Q: The target is a clan AA aspartic protease from the TACK group: MSCSESYDEARRPPAPKVAAELENPVTGRGLKTALYLDTGFDGTILLTSDLWEKLELGLAELDEDVYALHGGYLPVRLTPALARVSICGAWRGLVKVYLHPLARRALLGRGIVNRLYAYLAGPEGRLVVSRAPLGPGGPPGARNKCQKPGV

The starting binder is a nanobody, numbered sequentially along its chain: QVQLVETGGGLVQAGGSLRLSCAASGRTSSPSIMAWFRQAPGTEREFVALIIKTGAAVYADSVKGRFVISRDNDKNMAYLQMNSLKSEDTAIYYCGASLWLDIDDDNPEADIDYWGQGTQVTVSS

Here is the predicted structure of the unmutated complex.
């Protein structure tokens, strides 16, 4: 299963994002949101306080102490919880997710990205993700030296 | 290193109940996840249920409402109470444990670090 997602054109420069469905596996509370691709984040999914509260993830909270550096030097405690995740229908699983109390955007990190084949068609403003290997040149029609992005 | 031993399997009539137990032993700390999988002849091993240290549980759709997973962290035990059993529940049931939580629905076995030898459950009509 694969999907193709347009970048968030409201951001400067435009940012790759992917549609996701998140669910509290204890309560069944779910929602749909965008996750911004960030290979610099070494976890699975980073959540904002708003998404955390809407999902009631405090009821699926884990008892681990996890810290990250905000701005490279300020330690911030991340709150882990168990969540069911669907990444645009291409990947589904049950994973540990993290609340960052200062986060402004929800992120998709290496903990899930490393389980996918992801193709960034930057000139087209398009992200393609797949469970299966993409061809050596990427998805069909994704990149051509003479072809301009149609989006 | 964690060793897992399942008990409680057997033959049961359709509509009946069984309770499986899984004892985890070894020098490692208590596993983050304890889980049950099952495998019928000629099929791949499939997820049944898991439980984390806090007691939160997740179930496969096929068993939700009929099976209950529980856990005793002090004894490093996990239990699977199986009610309203059906012939399609016939399988070898494996206990699994992981130090990590992340389970890929399309390849859930790959995310389990330790497996027991399994216990047979047979549901007759």
């Amino acid at each position: 299963m694969s999907c193709s997602e347009s970048y968030d054109e409201a951001r400067r420069p435009p940012a790759p994002k992917v549609a996701a469905e998140l669910e509290n596996p204890v309560t069944g509370r779910g929602l749909k949101t965008a996750l911004y691709l960030d290979t610099g984040f070494d976890g699975t999914i980073l959540l904002t306080s708003d998404l955390w509260e809407k999902l009631e993830l405090g009821l699926a909270e884990l008892d681990e102490d996890v810290y990250a550096l905000h701005g490279g030097y300020l330690p911030v405690r991340l709150t882990p919880a168990l969540a069911r995740v669907s990444i645009c229908g291409a990947w589904r699983g049950l994973v540990k997710v993290y609340l960052h109390p200062l986060a402004r955007r929800a992120l998709l990190g290496r903990g899930i990205v490393n389980r996918l084949y992801a193709y960034l068609a930057g000139p087209e403003g398009r992200l393609v993700v797949s469970r299966a290997p993409l061809g050596p040149g990427g998805p069909p029609g994704a990149r051509n030296k003479c072809q301009k992005p149609g989006v | 290193q964690v060793q897992l031993v399942e008990t409680g399997g057997g033959l049961v009539q359709a509509g009946g109940s069984l309770r499986l137990s899984c004892a985890a032993s070894g020098r490692t700390s208590s596993p983050s996840i304890m889980a049950w999988f099952r495998q019928a002849p000629g099929t791949e091993r499939e997820f049944v249920a898991l439980i984390i240290k806090t007691g939160a549980a997740v179930y496969a759709d096929s068993v939700k409402g009929r099976f209950v997973i529980s856990r005793d962290n002090d004894k490093n035990m996990a239990y699977l109470q199986m009610n309203s059993l059906k012939s399609e529940d016939t399988a070898i049931y494996y206990c699994g444990a992981s130090l990590w939580l992340d389970i890929d629905d399309d390849n859930p076995e790959a995310d389990i670090d330790y497996w027991g030898q399994g216990t047979q459950v047979t549901v007759s009509s």

A: All structures and outcomes here come from computational predictions of the interface, not from measurements.

Q: The binder's Leu50, in CDR2, rests against the target's Leu94. Is predicted binding better with phenylalanine in its place, or not?

A: No, it's worse. The variant has no reliable pose, so its contacts are unknown. The rigid ring may fit poorly where leucine sits.

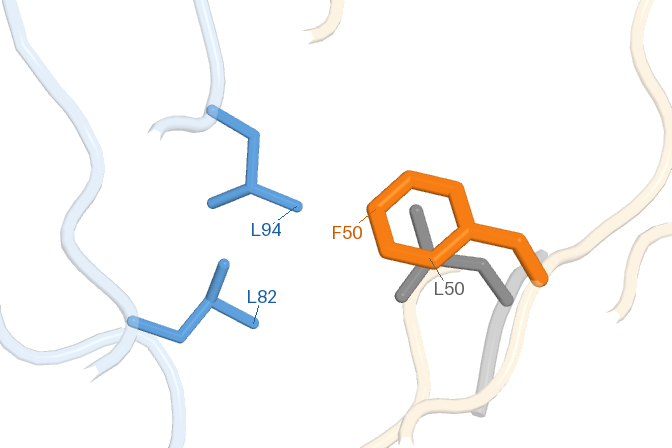
Phenylalanine (orange) in place of the binder's Leu50 (gray), with target Leu82 and Leu94 in blue. Here and below, any dashes link polar atoms that lie close in one sampled model; the text counts only contacts that most of the models share.

Q: In CDR3, Ile103 forms a backbone hydrogen bond with target Leu94, while Asp104 hydrogen-bonds to target Trp91 and makes a salt bridge with Arg131. With phenylalanine in place of Ile103 and leucine in place of Asp104, predicted binding stays about equal: true or false?

A: False; it is far worse, with no dependable pose. Leucine cannot reproduce aspartate's polar bonds, though either mutation could be responsible.

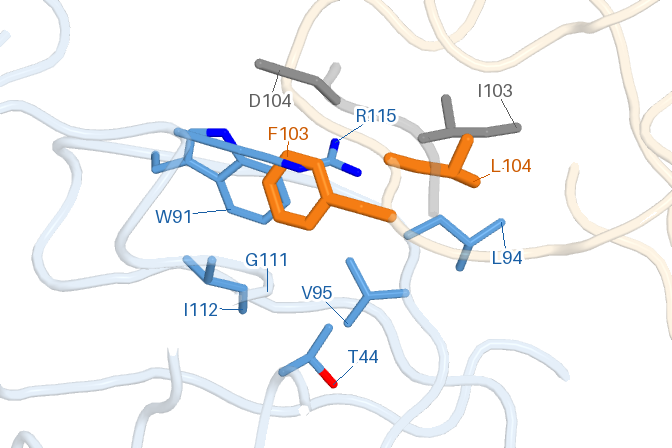
Phenylalanine at 103 and leucine at 104, overlaid on the baseline pose near target Trp91, Leu94 and Val95.

Q: Binder Thr54 grazes target Glu61, and binder Asp105 pairs with target Arg84. What comes of arginine in place of Thr54, with serine in place of both Ile103 and Asp105?

A: A large reduction in predicted binding, and the placement becomes uncertain. Serine removes bulk at 103 and charge at 105, but these effects can't be separated from the new arginine's.

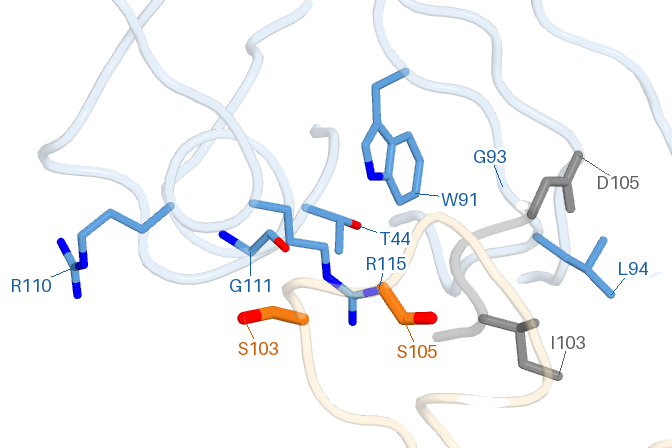
Serines at 103 and 105, overlaid on the baseline pose near target Trp91, Gly93 and Leu94.

Q: Binder Asp102 touches target Val95 and hydrogen-bonds to the backbone of Lys96. Is glutamate in place of both Asp102 and Asp105, with valine in place of Thr54, a gain, a loss or neutral?

A: Neutral, as predicted, so the baseline stays. Glu102 trades the Lys96 bond for a salt bridge to target Arg115, Glu105 bridges to target Arg84 and Arg92, and Val54 only skims the surface. The longer acids may simply exchange comparable interactions.

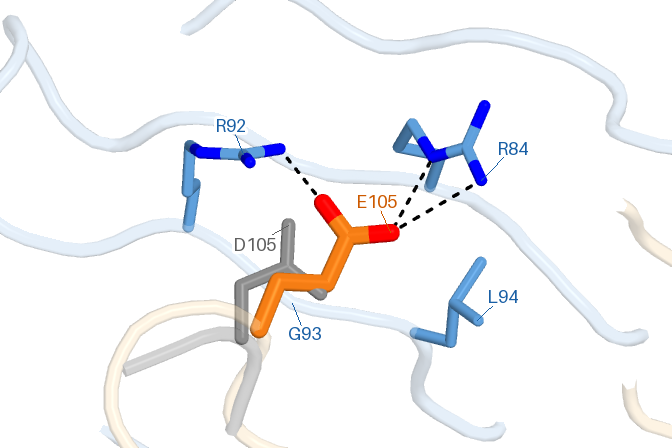
Glutamate in place of Asp105, with target Arg84, Arg92 and Gly93.

Q: Binder Ile52 lies against target Leu62, and binder Asp106 pairs with target Arg131. Would phenylalanine in place of Ile52, arginine in place of Ile103 and serine in place of Asp106 change binding?

A: Yes, it is predicted to be far weaker, with no settled pose. Adding a positive charge and removing an acid may suit this arginine-rich surface badly, though no mutation is isolated.

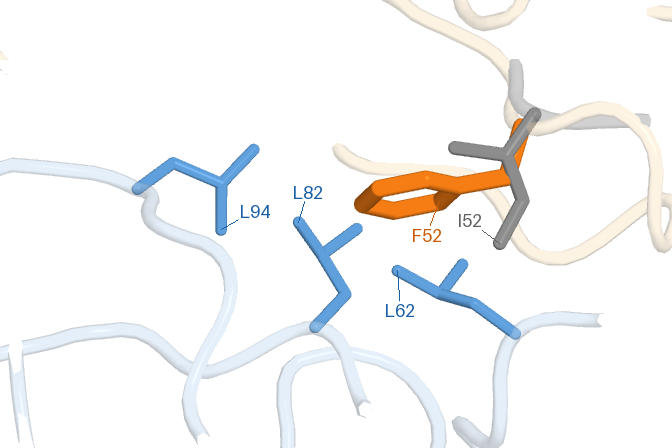
Phenylalanine in place of Ile52, overlaid on the baseline pose near target Leu62, Leu82 and Leu94.

Q: Is binding better with tyrosine in place of Leu50, the neighbor of target Leu94?

A: No, it's predicted to be worse, and the pose is uncertain. Tyrosine and phenylalanine fare alike, suggesting limited room for an aromatic ring here.

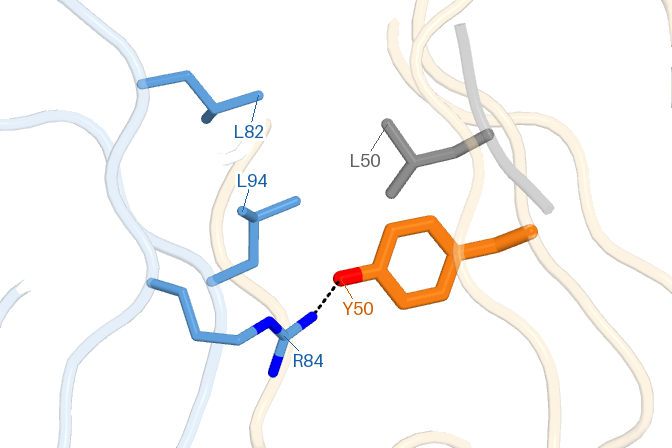
Tyrosine in place of Leu50, with target Leu82, Arg84 and Leu94.

Q: Besides its bridge to target Arg84, Asp105 shares a backbone hydrogen bond with target Arg92. Tyrosine in its place leaves predicted binding about equal: true or false?

A: True, and the baseline stays. Tyr105 loses the salt bridge but keeps the backbone bond and lies along target Arg84, Arg92, Gly93 and Leu94. Broader packing plausibly makes up for the charge.

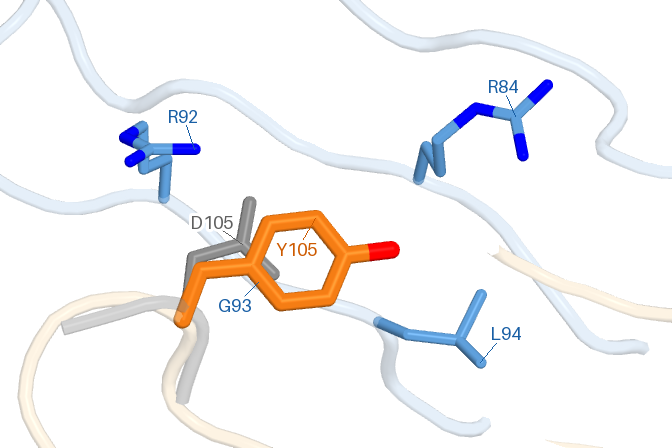
Tyrosine in place of Asp105, with target Arg84, Arg92, Gly93 and Leu94.

Q: Ser32, in CDR1, brushes target Glu64. What is the outcome of valine in place of Ser32, with asparagine in place of Asp104, the partner of target Trp91 and Arg131?

A: A large predicted reduction, without a trustworthy pose. Asparagine keeps aspartate's size but lacks its charge, hinting that the salt bridge matters, although Val32 may contribute.

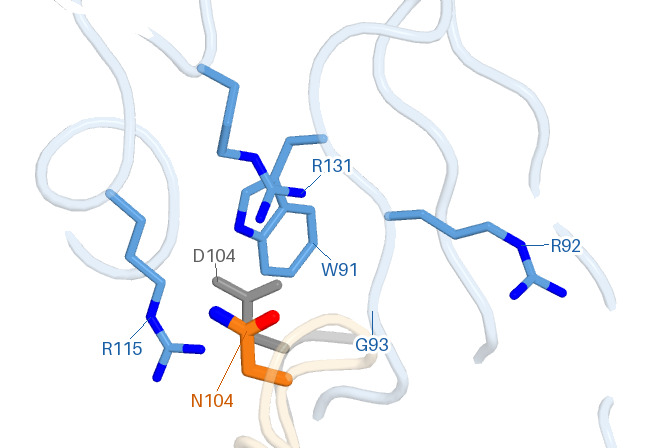
Asparagine in place of Asp104, with target Trp91, Arg115 and Arg131.

Q: Binder Asp111 makes a salt bridge with target Arg115. Take asparagine in its place, aspartate in place of Ser32 and leucine in place of Asp104: gain, loss or neutral?

A: A large predicted loss, and no clear pose emerges. Removing acids that face target arginines is a likely cause, though their shares are unknown.

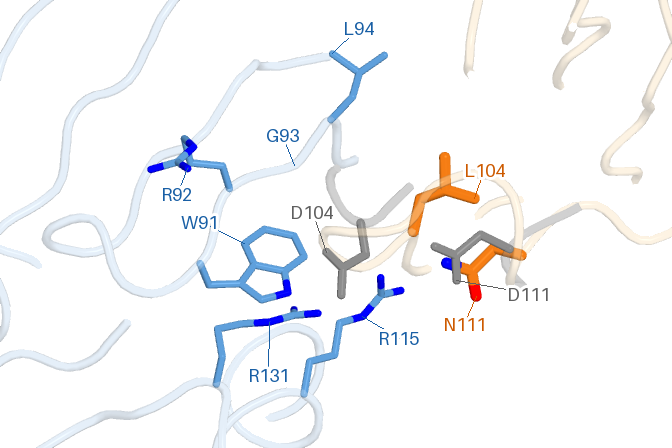
Leucine at 104 and asparagine at 111, overlaid on the baseline pose near target Trp91, Arg115 and Arg131.

Q: Ile103 bonds to target Leu94 through its backbone. Would asparagine in place of Ile103, alone, make any difference?

A: Yes, predicted binding is far weaker and the pose unreliable. The contacts don't explain this, since asparagine can make the same backbone bond. Perhaps isoleucine's branched, hydrophobic side chain holds the loop in shape for pairing with the target strand.

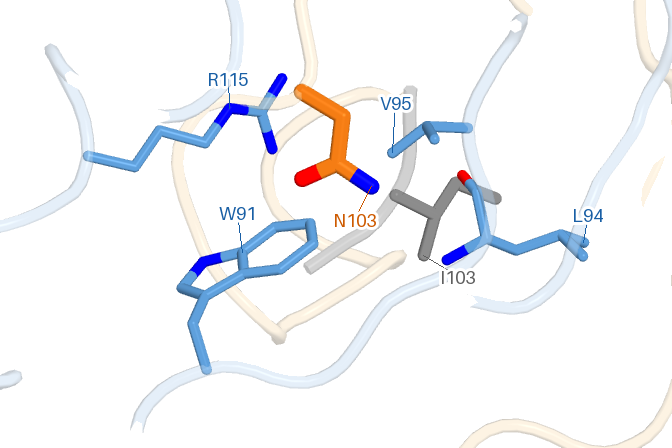
Asparagine in place of Ile103, overlaid on the baseline pose near target Trp91, Leu94 and Val95.

Q: Ile33, in CDR1, makes no lasting target contact. Is binding better with valine in its place and glutamate in place of Asp105, the partner of target Arg84?

A: Better, yes, by prediction, and this variant becomes the baseline. Glu105 keeps the salt bridge and backbone bond, and now also packs against Arg84. Binder Asp106 switches from target Arg131 to Arg92, while binder Ile52 eases away from target Leu62. Glutamate's reach may help, but it also appears in an earlier neutral variant, so Val33 could matter indirectly.

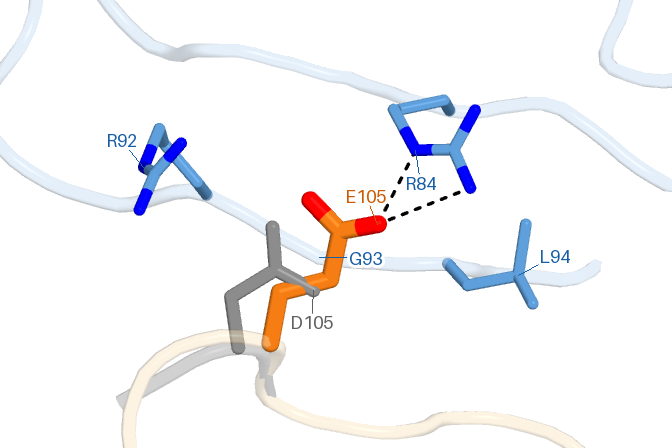
Glutamate in place of Asp105, with target Arg84, Arg92, Gly93 and Leu94.

Q: Binder Asp102 now touches target Val95 and hydrogen-bonds with Lys96 and Arg115, while binder Asn107 grazes target Arg131. Leucine in place of Asp102 and histidine in place of Asn107 leave predicted binding about equal: true or false?

A: True, so neither is kept. Leu102 gives up those bonds and nestles against target Trp91, Val95 and Arg115, while binder Leu101 gains a backbone bond to Lys96. His107 stays peripheral. The gains and losses seem to cancel.

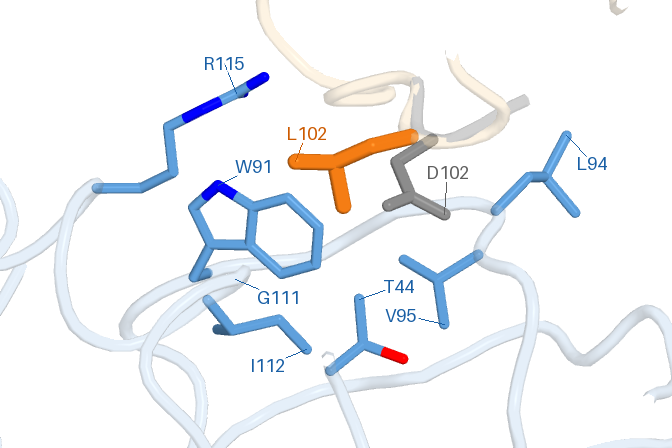
Leucine in place of Asp102, with target Trp91, Val95 and Arg115.

Q: Ile52 now only brushes target Leu62 and Leu82, and Asp104 still holds target Trp91 and Arg131. What comes of tryptophan in place of both?

A: A large reduction in predicted binding, with no credible pose. Crowding at either site, or the missing charge at 104, could account for it.

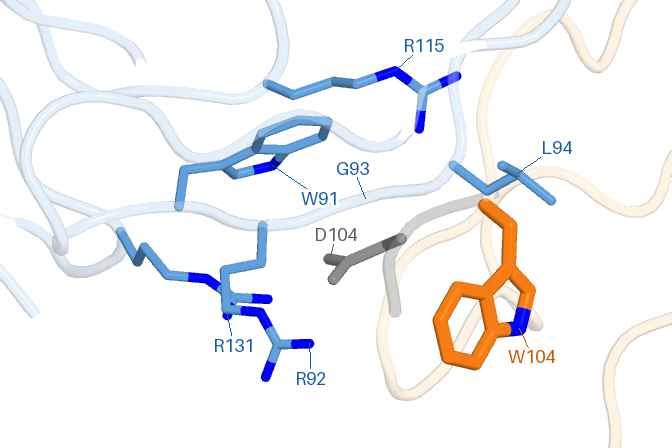
Tryptophan in place of Asp104, with target Trp91, Arg115 and Arg131.

Q: In CDR2, Ala56 has no stable target contact and Val58 touches target Leu94. Consider threonine in place of Ile52, isoleucine in place of Ala56 and leucine in place of Val58: gain, loss or neutral?

A: A large predicted gain, and all three join the baseline. Ile56 reaches target Pro25, Val26 and Leu82, Leu58 meets target Arg84 as well as Leu94, and Thr52 makes only light contact. Binder Leu101 shifts its packing from target Lys96 to Leu62. Covering more hydrophobic surface probably helps, though no single mutation can claim the credit.

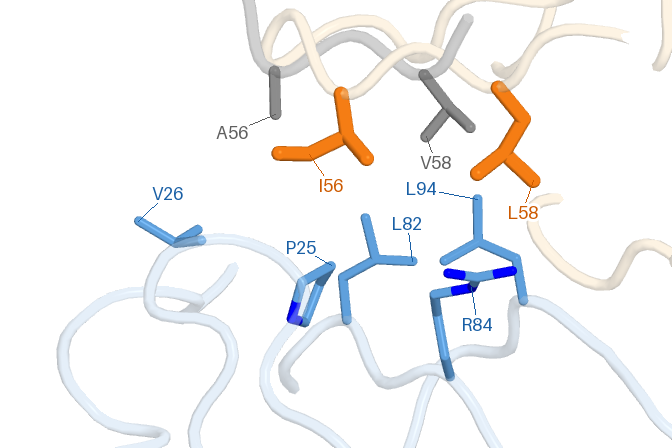
Isoleucine at 56 and leucine at 58, with target Pro25, Val26, Leu82, Arg84 and Leu94.

Q: Leu101, in CDR3, now sits against target Leu62 and Leu82 and shares a backbone bond with Lys96. Would tyrosine in its place change binding?

A: Yes, it is predicted to be stronger, making this the baseline. Tyr101 retains both leucine contacts, and binder Thr52 settles onto Leu82. The Lys96 backbone bond goes, as does binder Asp102's bond to target Arg115. The contacts alone don't explain the gain, but the broad ring may cover the leucines better.

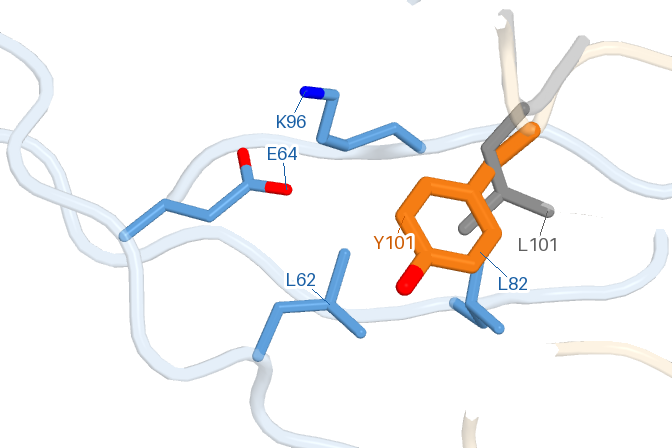
Tyrosine in place of Leu101, with target Leu62, Glu64, Leu82 and Lys96.

Q: Leu58 touches target Arg84 and Leu94, Tyr101 covers target Leu62 and Leu82, and Ile103 bonds to Leu94. Is binding better with valine in place of Leu58 and leucine in place of both Tyr101 and Ile103?

A: No, it's predicted to be far worse. Leu101 keeps the leucine contacts and Leu103 the backbone bond, but Val58 trades target Arg84 for Pro25. Elsewhere, Thr52, Ile56 and Asp106 lose contacts with target Leu82, Pro25 and Arg131, respectively. Undoing two retained mutations may cost packing, and Leu103 may alter the loop.

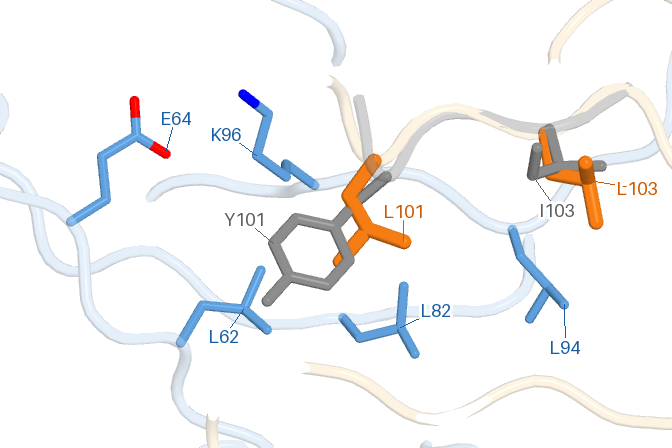
Leucines at 101 and 103, with target Leu62, Leu82, Leu94 and Lys96.

Q: Ile56 rests on target Pro25, Val26 and Leu82. Asparagine in its place leaves predicted binding about equal: true or false?

A: False; it is far worse. Asn56 keeps only Pro25, and binder Asp106 loses its bridge to target Arg131. A polar amide seems a poor match for this nonpolar patch, which supports a substantial role for Ile56.

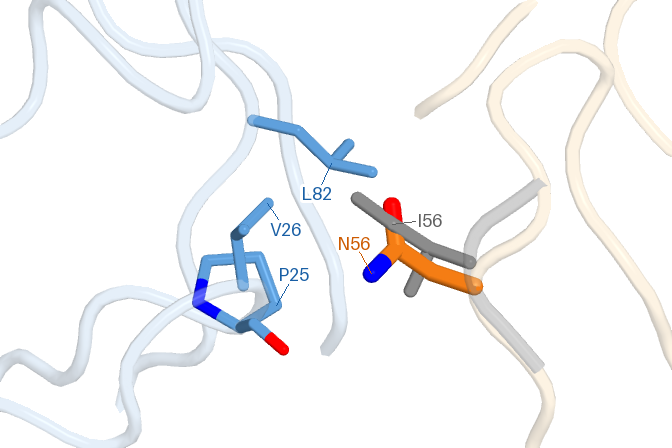
Asparagine in place of Ile56, with target Pro25, Val26 and Leu82.

Q: Which design is best overall?

A: The one carrying Val33, Thr52, Ile56, Leu58, Tyr101 and Glu105. Its interface is confidently modelled, and it is predicted to bind far better than the start: QVQLVETGGGLVQAGGSLRLSCAASGRTSSPSVMAWFRQAPGTEREFVALITKTGIALYADSVKGRFVISRDNDKNMAYLQMNSLKSEDTAIYYCGASLWYDIDEDNPEADIDYWGQGTQVTVSS

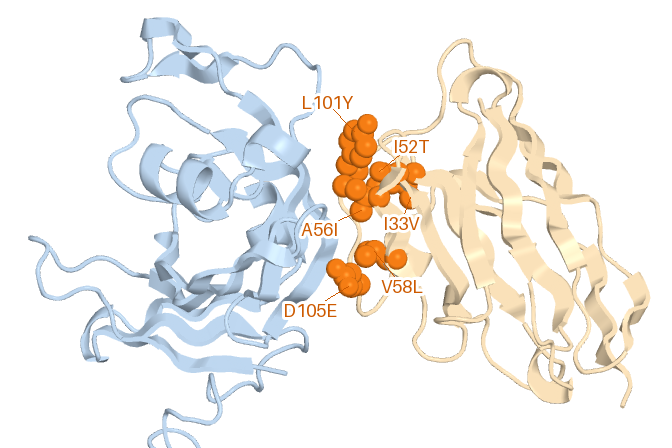
The final complex, with the target pale blue, the binder pale orange and the mutated side chains as orange spheres.

Q: What does this target want from a binder?

A: The predictions favor a CDR3 whose backbone pairs with target Arg92 and Leu94, with acids at binder positions 104, 105, 106 and 111 facing the surrounding arginines. They favor keeping Ile103 and Asp104: every variant replacing either fares far worse, although Asp104 is never changed alone. Position 105 also tolerates tyrosine, and 102 accepts glutamate or leucine in the combinations seen.

They also favor hydrophobic cover: isoleucine at 56 over target Pro25, Val26 and Leu82, tyrosine at 101 over target Leu62 and Leu82, and probably leucine at 58 against target Arg84 and Leu94. They disfavor aromatic rings at 50, asparagine at 56 or 103 and, less certainly, bulky rings at 52 or losing the charge at 104.